Engineer: The target is the nuclear RNA export factor 2–Panoramix fusion from Drosophila melanogaster, possibly just one domain of it.
Target sequence: SQAEEDSLDVKDHKLLLFQEVTGLISTWVTSIVEEADWDFERALKLFIQKNADHEIPDLAFAKLGSHMNTVNLSKADKRSLAVARAELVLEQIQQKAN
Starting nanobody: QVQLVESGGGLVQAEGSLRLSCLVSGDISDDYWLGWYRQAPGKQREFVARINSYGSTAYADSVRGRFTISKDNSKKTLYLQMGSLQPEDTAVYYCRLLPLGGYWGQGTQVTVSS
All structures and binding effects discussed here are computed predictions, not measurements.

Engineer: Numbering each chain sequentially as shown, take the edit Gly101Asp in CDR3 of the nanobody. The starting sequence has no reliable predicted pose, so I can't say what Gly101 touches. True or false: Gly101Asp strengthens binding to the target?

Analyst: True; binding is predicted to improve, so Gly101Asp joins the parent sequence. A readable pose now appears, but Asp101 only grazes the target's Leu16. That slight contact doesn't explain the gain.

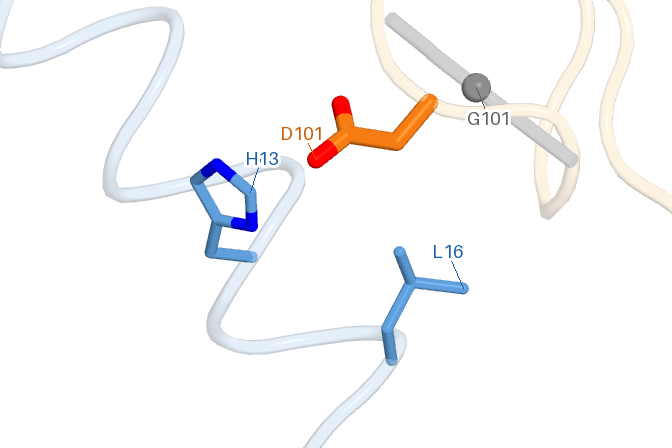
Close-up of Gly101Asp, with the old side chain in gray, the new one in orange, and target residues His13 and Leu16 in blue. Throughout, dashed lines are the polar contacts of just the one model drawn; the text follows the consensus of the predictions, so the two can differ.

Engineer: Next is Asn52Thr in CDR2. In the parent sequence, Asn52 hydrogen-bonds to the target's Ser26 and Thr27 and packs against Ser26. Which is predicted to bind more tightly, the Asn52Thr variant or the parent sequence?

Analyst: The parent sequence, by a large predicted margin, so it stays. The variant has no dependable pose, so the new contacts of Thr52 can't be read. Asn52's polar contacts may be what is missed, but the model can't show that.

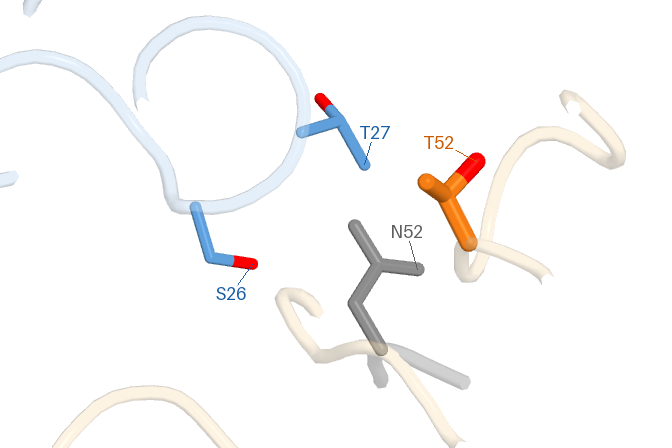
Close-up of Asn52Thr beside target residues Ser26 and Thr27.

Engineer: Now Asp31Trp in CDR1. Asp31 hydrogen-bonds to the target's Gln19 and Ser26, including the backbone of Ser26, and packs against Ser26 and Lys63. Does the variant bind less well than the parent sequence?

Analyst: Yes, far less well in the prediction, and the edit is dropped. No trustworthy pose remains to show where Trp31 goes. A likely reason is that a bulky, mostly nonpolar ring can't replace a small, charged side chain among polar partners.

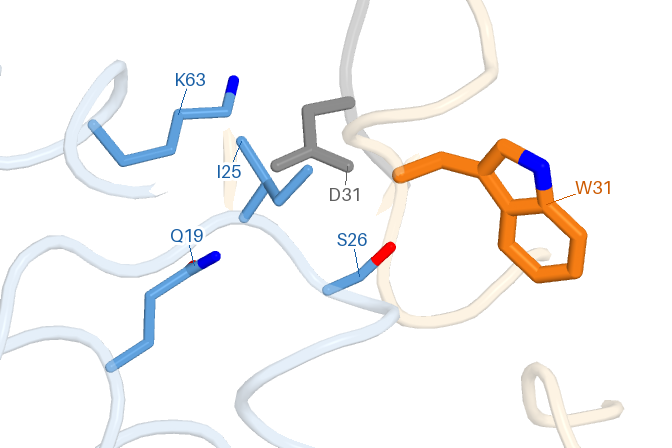
Close-up of Asp31Trp beside target residues Gln19, Ile25, Ser26 and Lys63.

Engineer: Back to CDR2 for Ala58Ser. Ala58 makes only slight contact with the target's Glu34. What is the net effect on binding when the parent sequence takes this edit?

Analyst: A large net gain in predicted binding, so Ser58 is carried forward. Ser58 now hydrogen-bonds to Glu34. Elsewhere, the binder's Arg96 loses its salt bridge with the target's Asp12, yet the variant still comes out well ahead. The likely reason is the added hydroxyl, which gives Glu34 a polar partner that alanine can't offer.

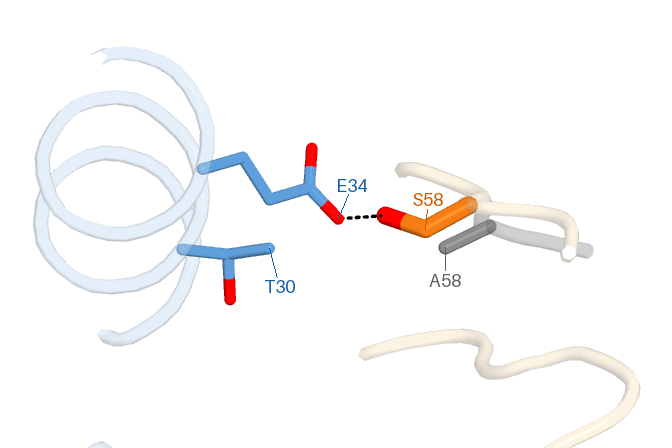
Close-up of Ala58Ser beside target residues Thr30 and Glu34.

Engineer: Take Tyr54Thr, also in CDR2. Tyr54 packs against the target's Ile25. True or false: this edit strengthens binding?

Analyst: False; predicted binding gets much weaker, and Tyr54 stays. Thr54 hydrogen-bonds to the target's Thr27 instead. The binder's Asp31 shifts onto Ile25, while Asp30 loses its salt bridge with Lys63 and Asn52 no longer packs against Ser26. Threonine is probably too small to replace the broad aromatic surface that tyrosine lays on Ile25.

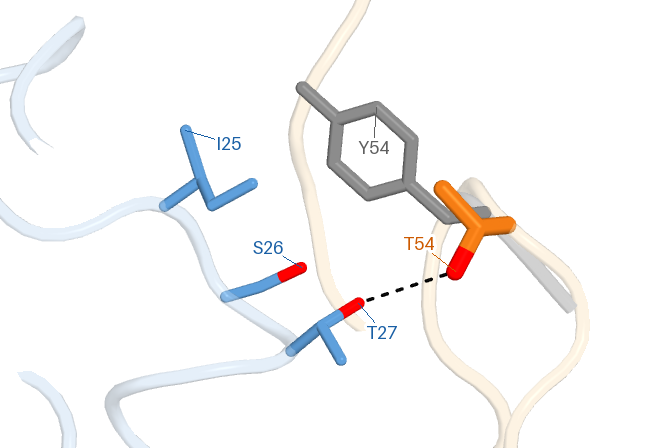
Close-up of Tyr54Thr beside target residues Ile25, Ser26 and Thr27.

Engineer: In CDR3, consider Leu98Asp. Leu98 packs against the target's Asp12 and Leu16. Which should bind more tightly, the variant or the parent sequence?

Analyst: The parent sequence, again by a wide predicted margin, so leucine is kept. The variant's pose is too uncertain to give contacts for Asp98. A plausible reason is charge: the edit swaps a greasy side chain for an acid close to the target's own acidic Asp12.

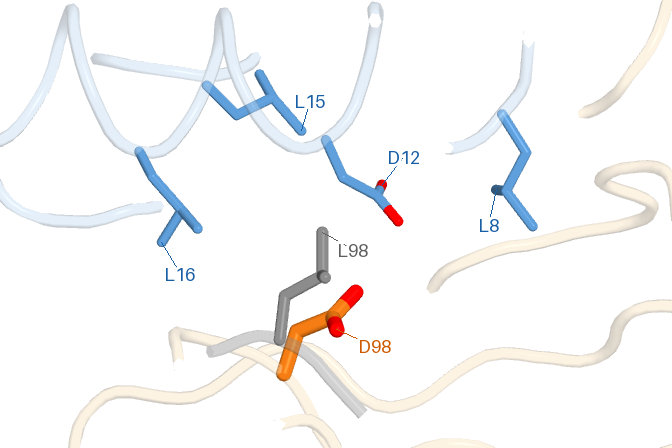
Close-up of Leu98Asp beside target residues Leu8, Asp12, Leu15 and Leu16.

Engineer: Position 58 again, this time Ser58Phe. Ser58 now hydrogen-bonds to the target's Glu34. Does the variant bind less well than the parent sequence?

Analyst: Yes, much less well by prediction, so serine remains. Phe58 packs against Thr30 and Glu34, but the hydrogen bond is gone. Phenylalanine's side chain can't form a conventional hydrogen bond with Glu34, and the extra packing seems not to compensate.

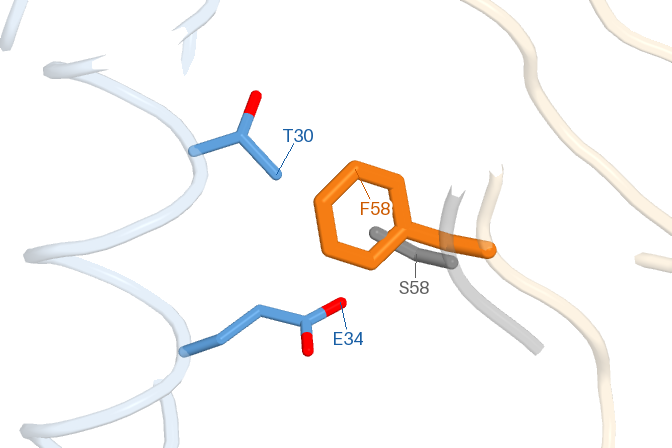
Close-up of Ser58Phe beside target residues Thr30 and Glu34.

Engineer: What about Asn52His? Asn52 still hydrogen-bonds to the target's Ser26 and Thr27 and packs against Ser26. What is the net effect on binding?

Analyst: A large net loss in predicted binding; the parent sequence is unchanged. There is no reliable pose, so His52's contacts are unknown. Histidine is polar too, so polarity alone evidently isn't enough. Its bulkier ring may fit poorly, though the model doesn't show this.

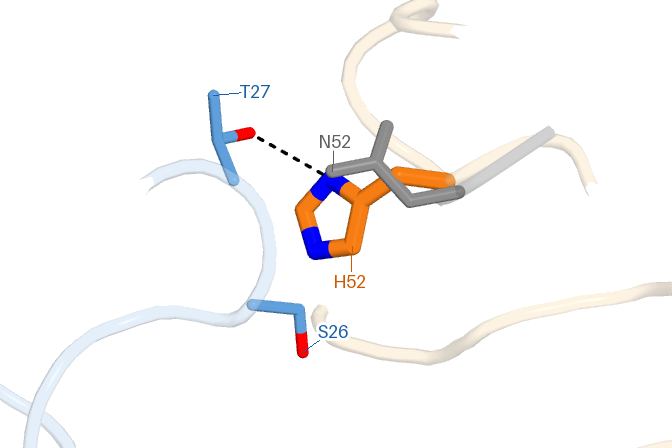
Close-up of Asn52His beside target residues Ser26 and Thr27.

Engineer: Now Leu98Phe, which keeps position 98 greasy. Leu98 packs against the target's Asp12 and Leu16. True or false: the edit strengthens binding?

Analyst: False; binding is predicted to be far weaker, and Leu98 stays. Yet Phe98 packs against Asp12, Leu15 and Leu16, one residue more than before. Arg96 regains a salt bridge with Asp12 and Asp31 packs against Ile25, while Asp30 loses its bridge to Lys63. The contacts don't account for so large a drop; the bigger aromatic ring may simply be a poor fit.

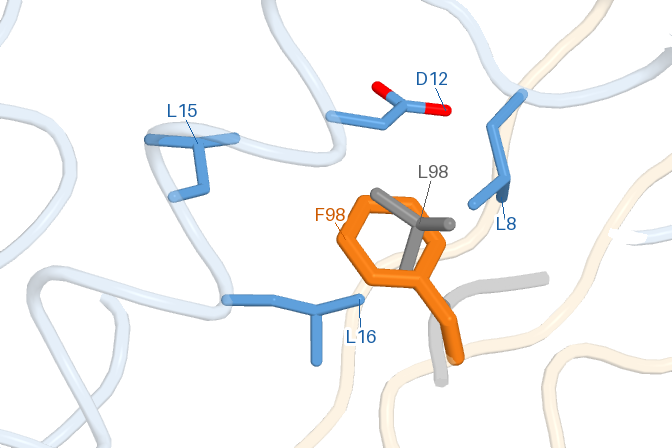
Close-up of Leu98Phe beside target residues Leu8, Asp12, Leu15 and Leu16.

Engineer: Next, Ser53Asp in CDR2. Ser53 just brushes the target's Ser26. Which is predicted to bind more tightly, the variant or the parent sequence?

Analyst: The parent sequence, so Ser53 is retained; the predicted loss is clear but not among the largest. Asp53 brushes Ser26 just as lightly. Asp31 gains packing on Ile25, and Asp30 loses its salt bridge with Lys63. Nothing at position 53 itself explains the result.

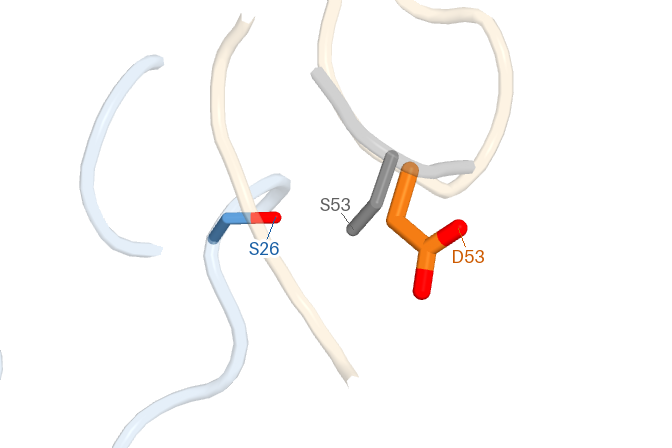
Close-up of Ser53Asp beside target residue Ser26.

Engineer: Ser56Met, still in CDR2. Ser56 has only light contact with the target's Thr27. Does the variant bind less well than the parent sequence?

Analyst: No, it is predicted to bind better, and Met56 enters the parent sequence. Met56 packs against Thr27, Thr30 and Ser31, and Arg96 regains its salt bridge with Asp12. Methionine's longer side chain probably helps by covering more of the target's surface, though the restored bridge may contribute.

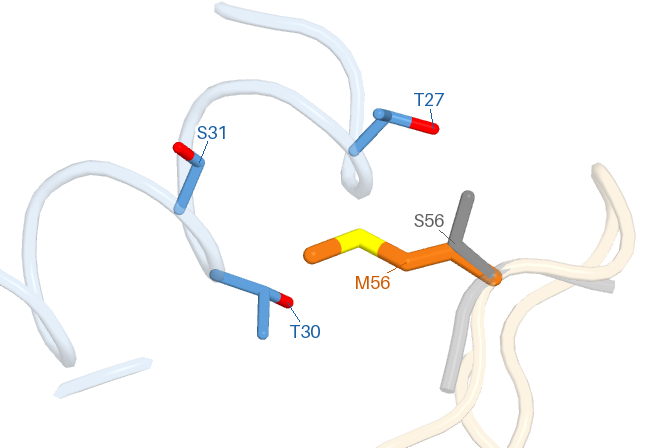
Close-up of Ser56Met beside target residues Thr27, Thr30 and Ser31.

Engineer: In CDR1, there's Ser29Asp. Ser29 only skims the target's Lys63. What is the net effect on binding?

Analyst: No net effect is predicted, so the parent sequence is kept. Asp29 does form a salt bridge with Lys63, and Asp31 gains packing on Ile25. One possible reason for the flat result is that Asp30 already pairs with Lys63, leaving a second acid little to add.

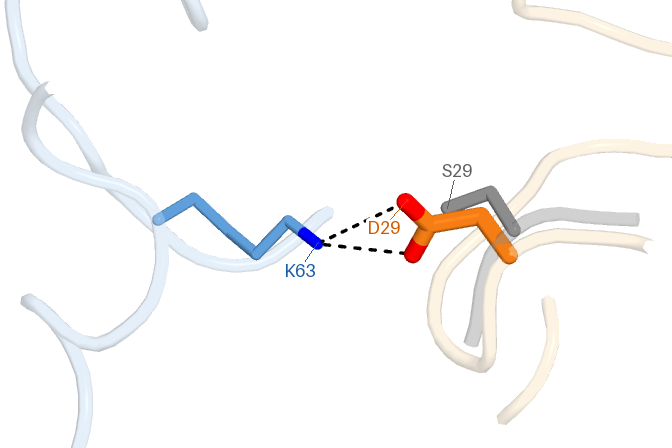
Close-up of Ser29Asp beside target residue Lys63.

Engineer: Pro99Thr in CDR3, then. Pro99 touches the target's Leu16 only lightly. True or false: this edit strengthens binding?

Analyst: False; predicted binding is essentially unchanged, and proline stays. Thr99 touches Leu16 as lightly as before. Around it, Trp33 gains packing on Leu16 while Leu98 loses it, and Arg50 trades its salt bridge with Asp12 for one with Glu34. These gains and losses may roughly cancel.

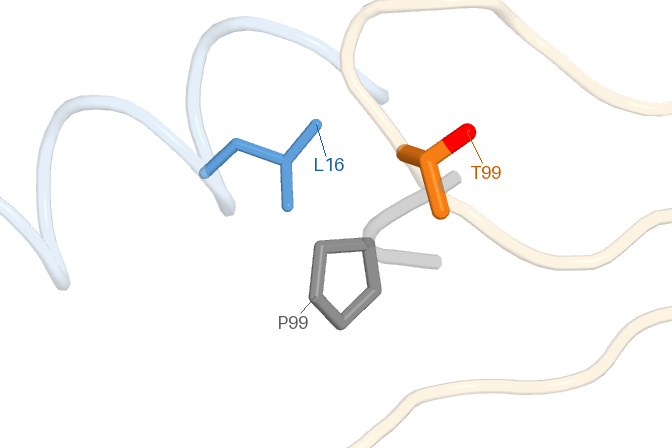
Close-up of Pro99Thr beside target residue Leu16.

Engineer: Leu98 once more, with Leu98Thr. The leucine packs against the target's Asp12 and Leu16. Which should bind more tightly, the variant or the parent sequence?

Analyst: The parent sequence, by a large predicted margin, so Leu98 is kept. Thr98 still packs against Leu16 but not Asp12, and Arg50 loses its salt bridge with Asp12. Threonine is smaller and less greasy, so it probably fills this spot less well.

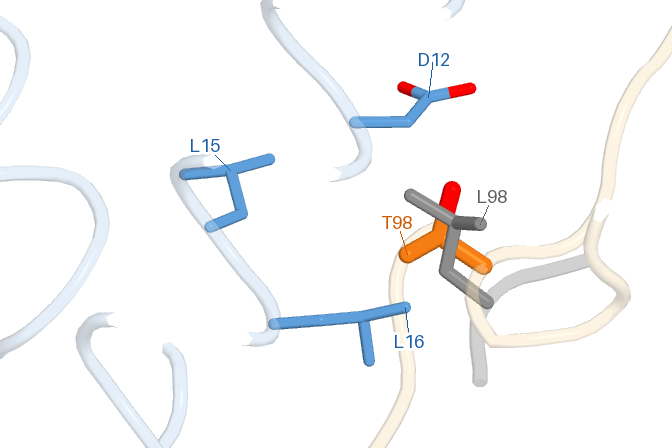
Close-up of Leu98Thr beside target residues Asp12, Leu15 and Leu16.

Engineer: Ser58Ala would put the original alanine back, now alongside Met56. Ser58 hydrogen-bonds to the target's Glu34. Does this variant bind less well than the parent sequence?

Analyst: Yes, far less well in the prediction, so Ser58 stays. Ala58 only grazes Glu34. Because serine and alanine differ by just a hydroxyl, the lost hydrogen bond is the likely reason.

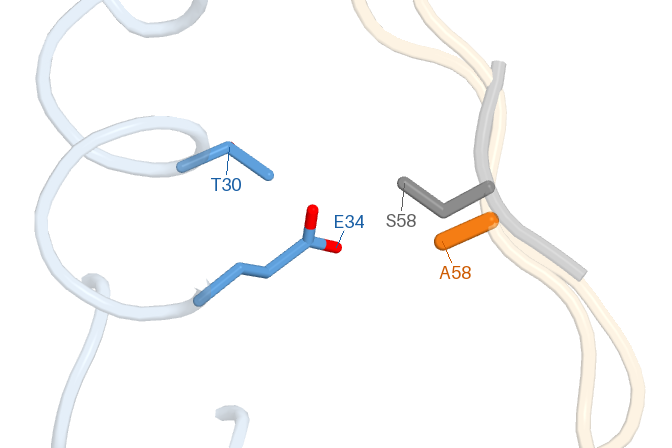
Close-up of Ser58Ala beside target residues Thr30 and Glu34.

Engineer: Asn52Thr deserves another look, since the parent sequence now carries Ser58 and Met56. Asn52 has the same contacts as before: hydrogen bonds to the target's Ser26 and Thr27, and packing on Ser26. What is the net effect this time?

Analyst: No net effect is predicted, and asparagine is retained. Thr52 packs against Ser26 and Thr27 and hydrogen-bonds to Thr27. The backbone of Tyr32 gains a hydrogen bond to Ser26 and Asp31 packs on Ile25, while Asp30 loses its bridge to Lys63. So the cost of this edit depends on its surroundings, but nothing separates the influence of Ser58 from that of Met56.

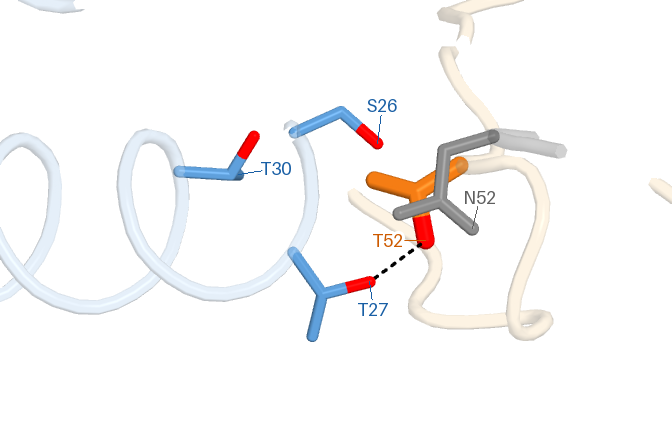
Close-up of Asn52Thr, in the parent sequence carrying Ser58 and Met56, beside target residues Ser26, Thr27 and Thr30.

Engineer: And Arg50Tyr in CDR2? Arg50 forms a salt bridge with the target's Asp12 and packs against Leu15. True or false: the edit strengthens binding?

Analyst: False; binding is predicted to be much weaker, so Arg50 stays. Tyr50 keeps the packing on Leu15 and hydrogen-bonds to Asp12. Arg96 packs on Asp12 and Asp31 on Ile25, but Asp30 loses its salt bridge with Lys63. The likeliest reason is charge: neutral tyrosine can't form arginine's salt bridge with an acid.

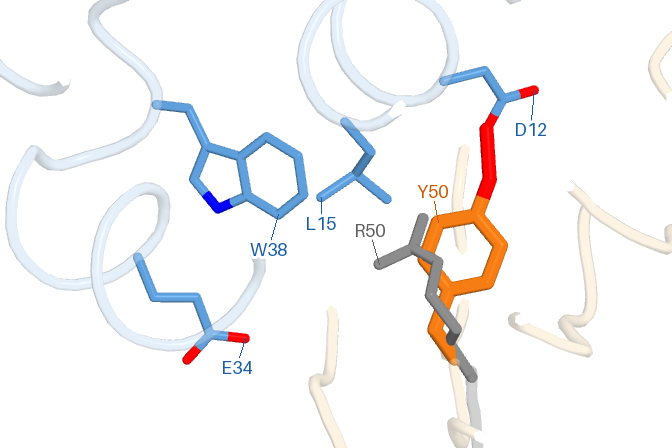
Close-up of Arg50Tyr beside target residues Asp12, Leu15, Glu34 and Trp38.

Engineer: Where does that leave the best design?

Analyst: It is the starting nanobody with Gly101Asp, Ala58Ser and Ser56Met, predicted to bind far better than the start and with a confident modelled interface.
Best design: QVQLVESGGGLVQAEGSLRLSCLVSGDISDDYWLGWYRQAPGKQREFVARINSYGMTSYADSVRGRFTISKDNSKKTLYLQMGSLQPEDTAVYYCRLLPLDGYWGQGTQVTVSS

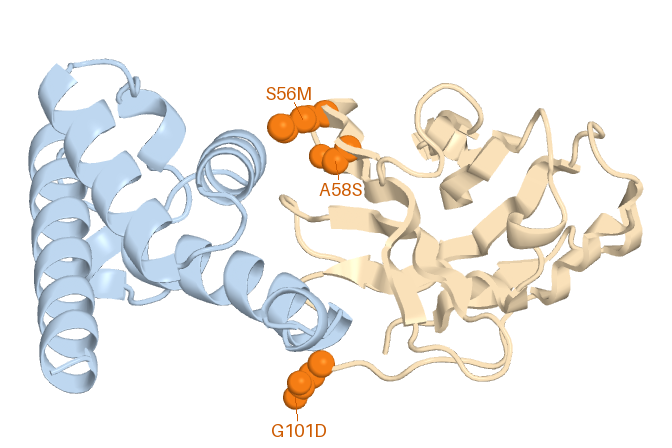
The whole final complex, with the target in pale blue, the binder in pale orange, and the side chains that differ from the start, Met56, Ser58 and Asp101, as orange spheres.

Engineer: So what does this target want from a binder?

Analyst: The predictions favor matching each patch of the target with its own chemistry. Near acidic Asp12, position 50 wants the positive charge of arginine; tyrosine falls well short. Arg96 also pairs with Asp9 and Asp12 in the final model, but no edit tests it. Position 98, beside Asp12 and Leu16, wants leucine specifically: an acid, a smaller threonine and a larger phenylalanine all do far worse.

Around Ser26 and Thr27, position 52 favors asparagine. Histidine is poor there in the one background tried, and threonine is tolerated only in the later one. Asp31 suits its polar neighbors, and tryptophan does not. Tyr54 supplies aromatic packing on Ile25 that threonine can't.

Position 58 wants a small side chain that can hydrogen-bond to Glu34, so serine beats both alanine and phenylalanine. Position 56 gains from methionine's reach across Thr27, Thr30 and Ser31. Asp101 is favored over glycine, for reasons the contacts leave open.

Avoid an acid at position 53, and don't expect much from a second acid aimed at Lys63 or from threonine at position 99. Above all, don't judge an edit by its number of contacts: Phe98 touches more of the target than Leu98 and is still predicted to bind far less well.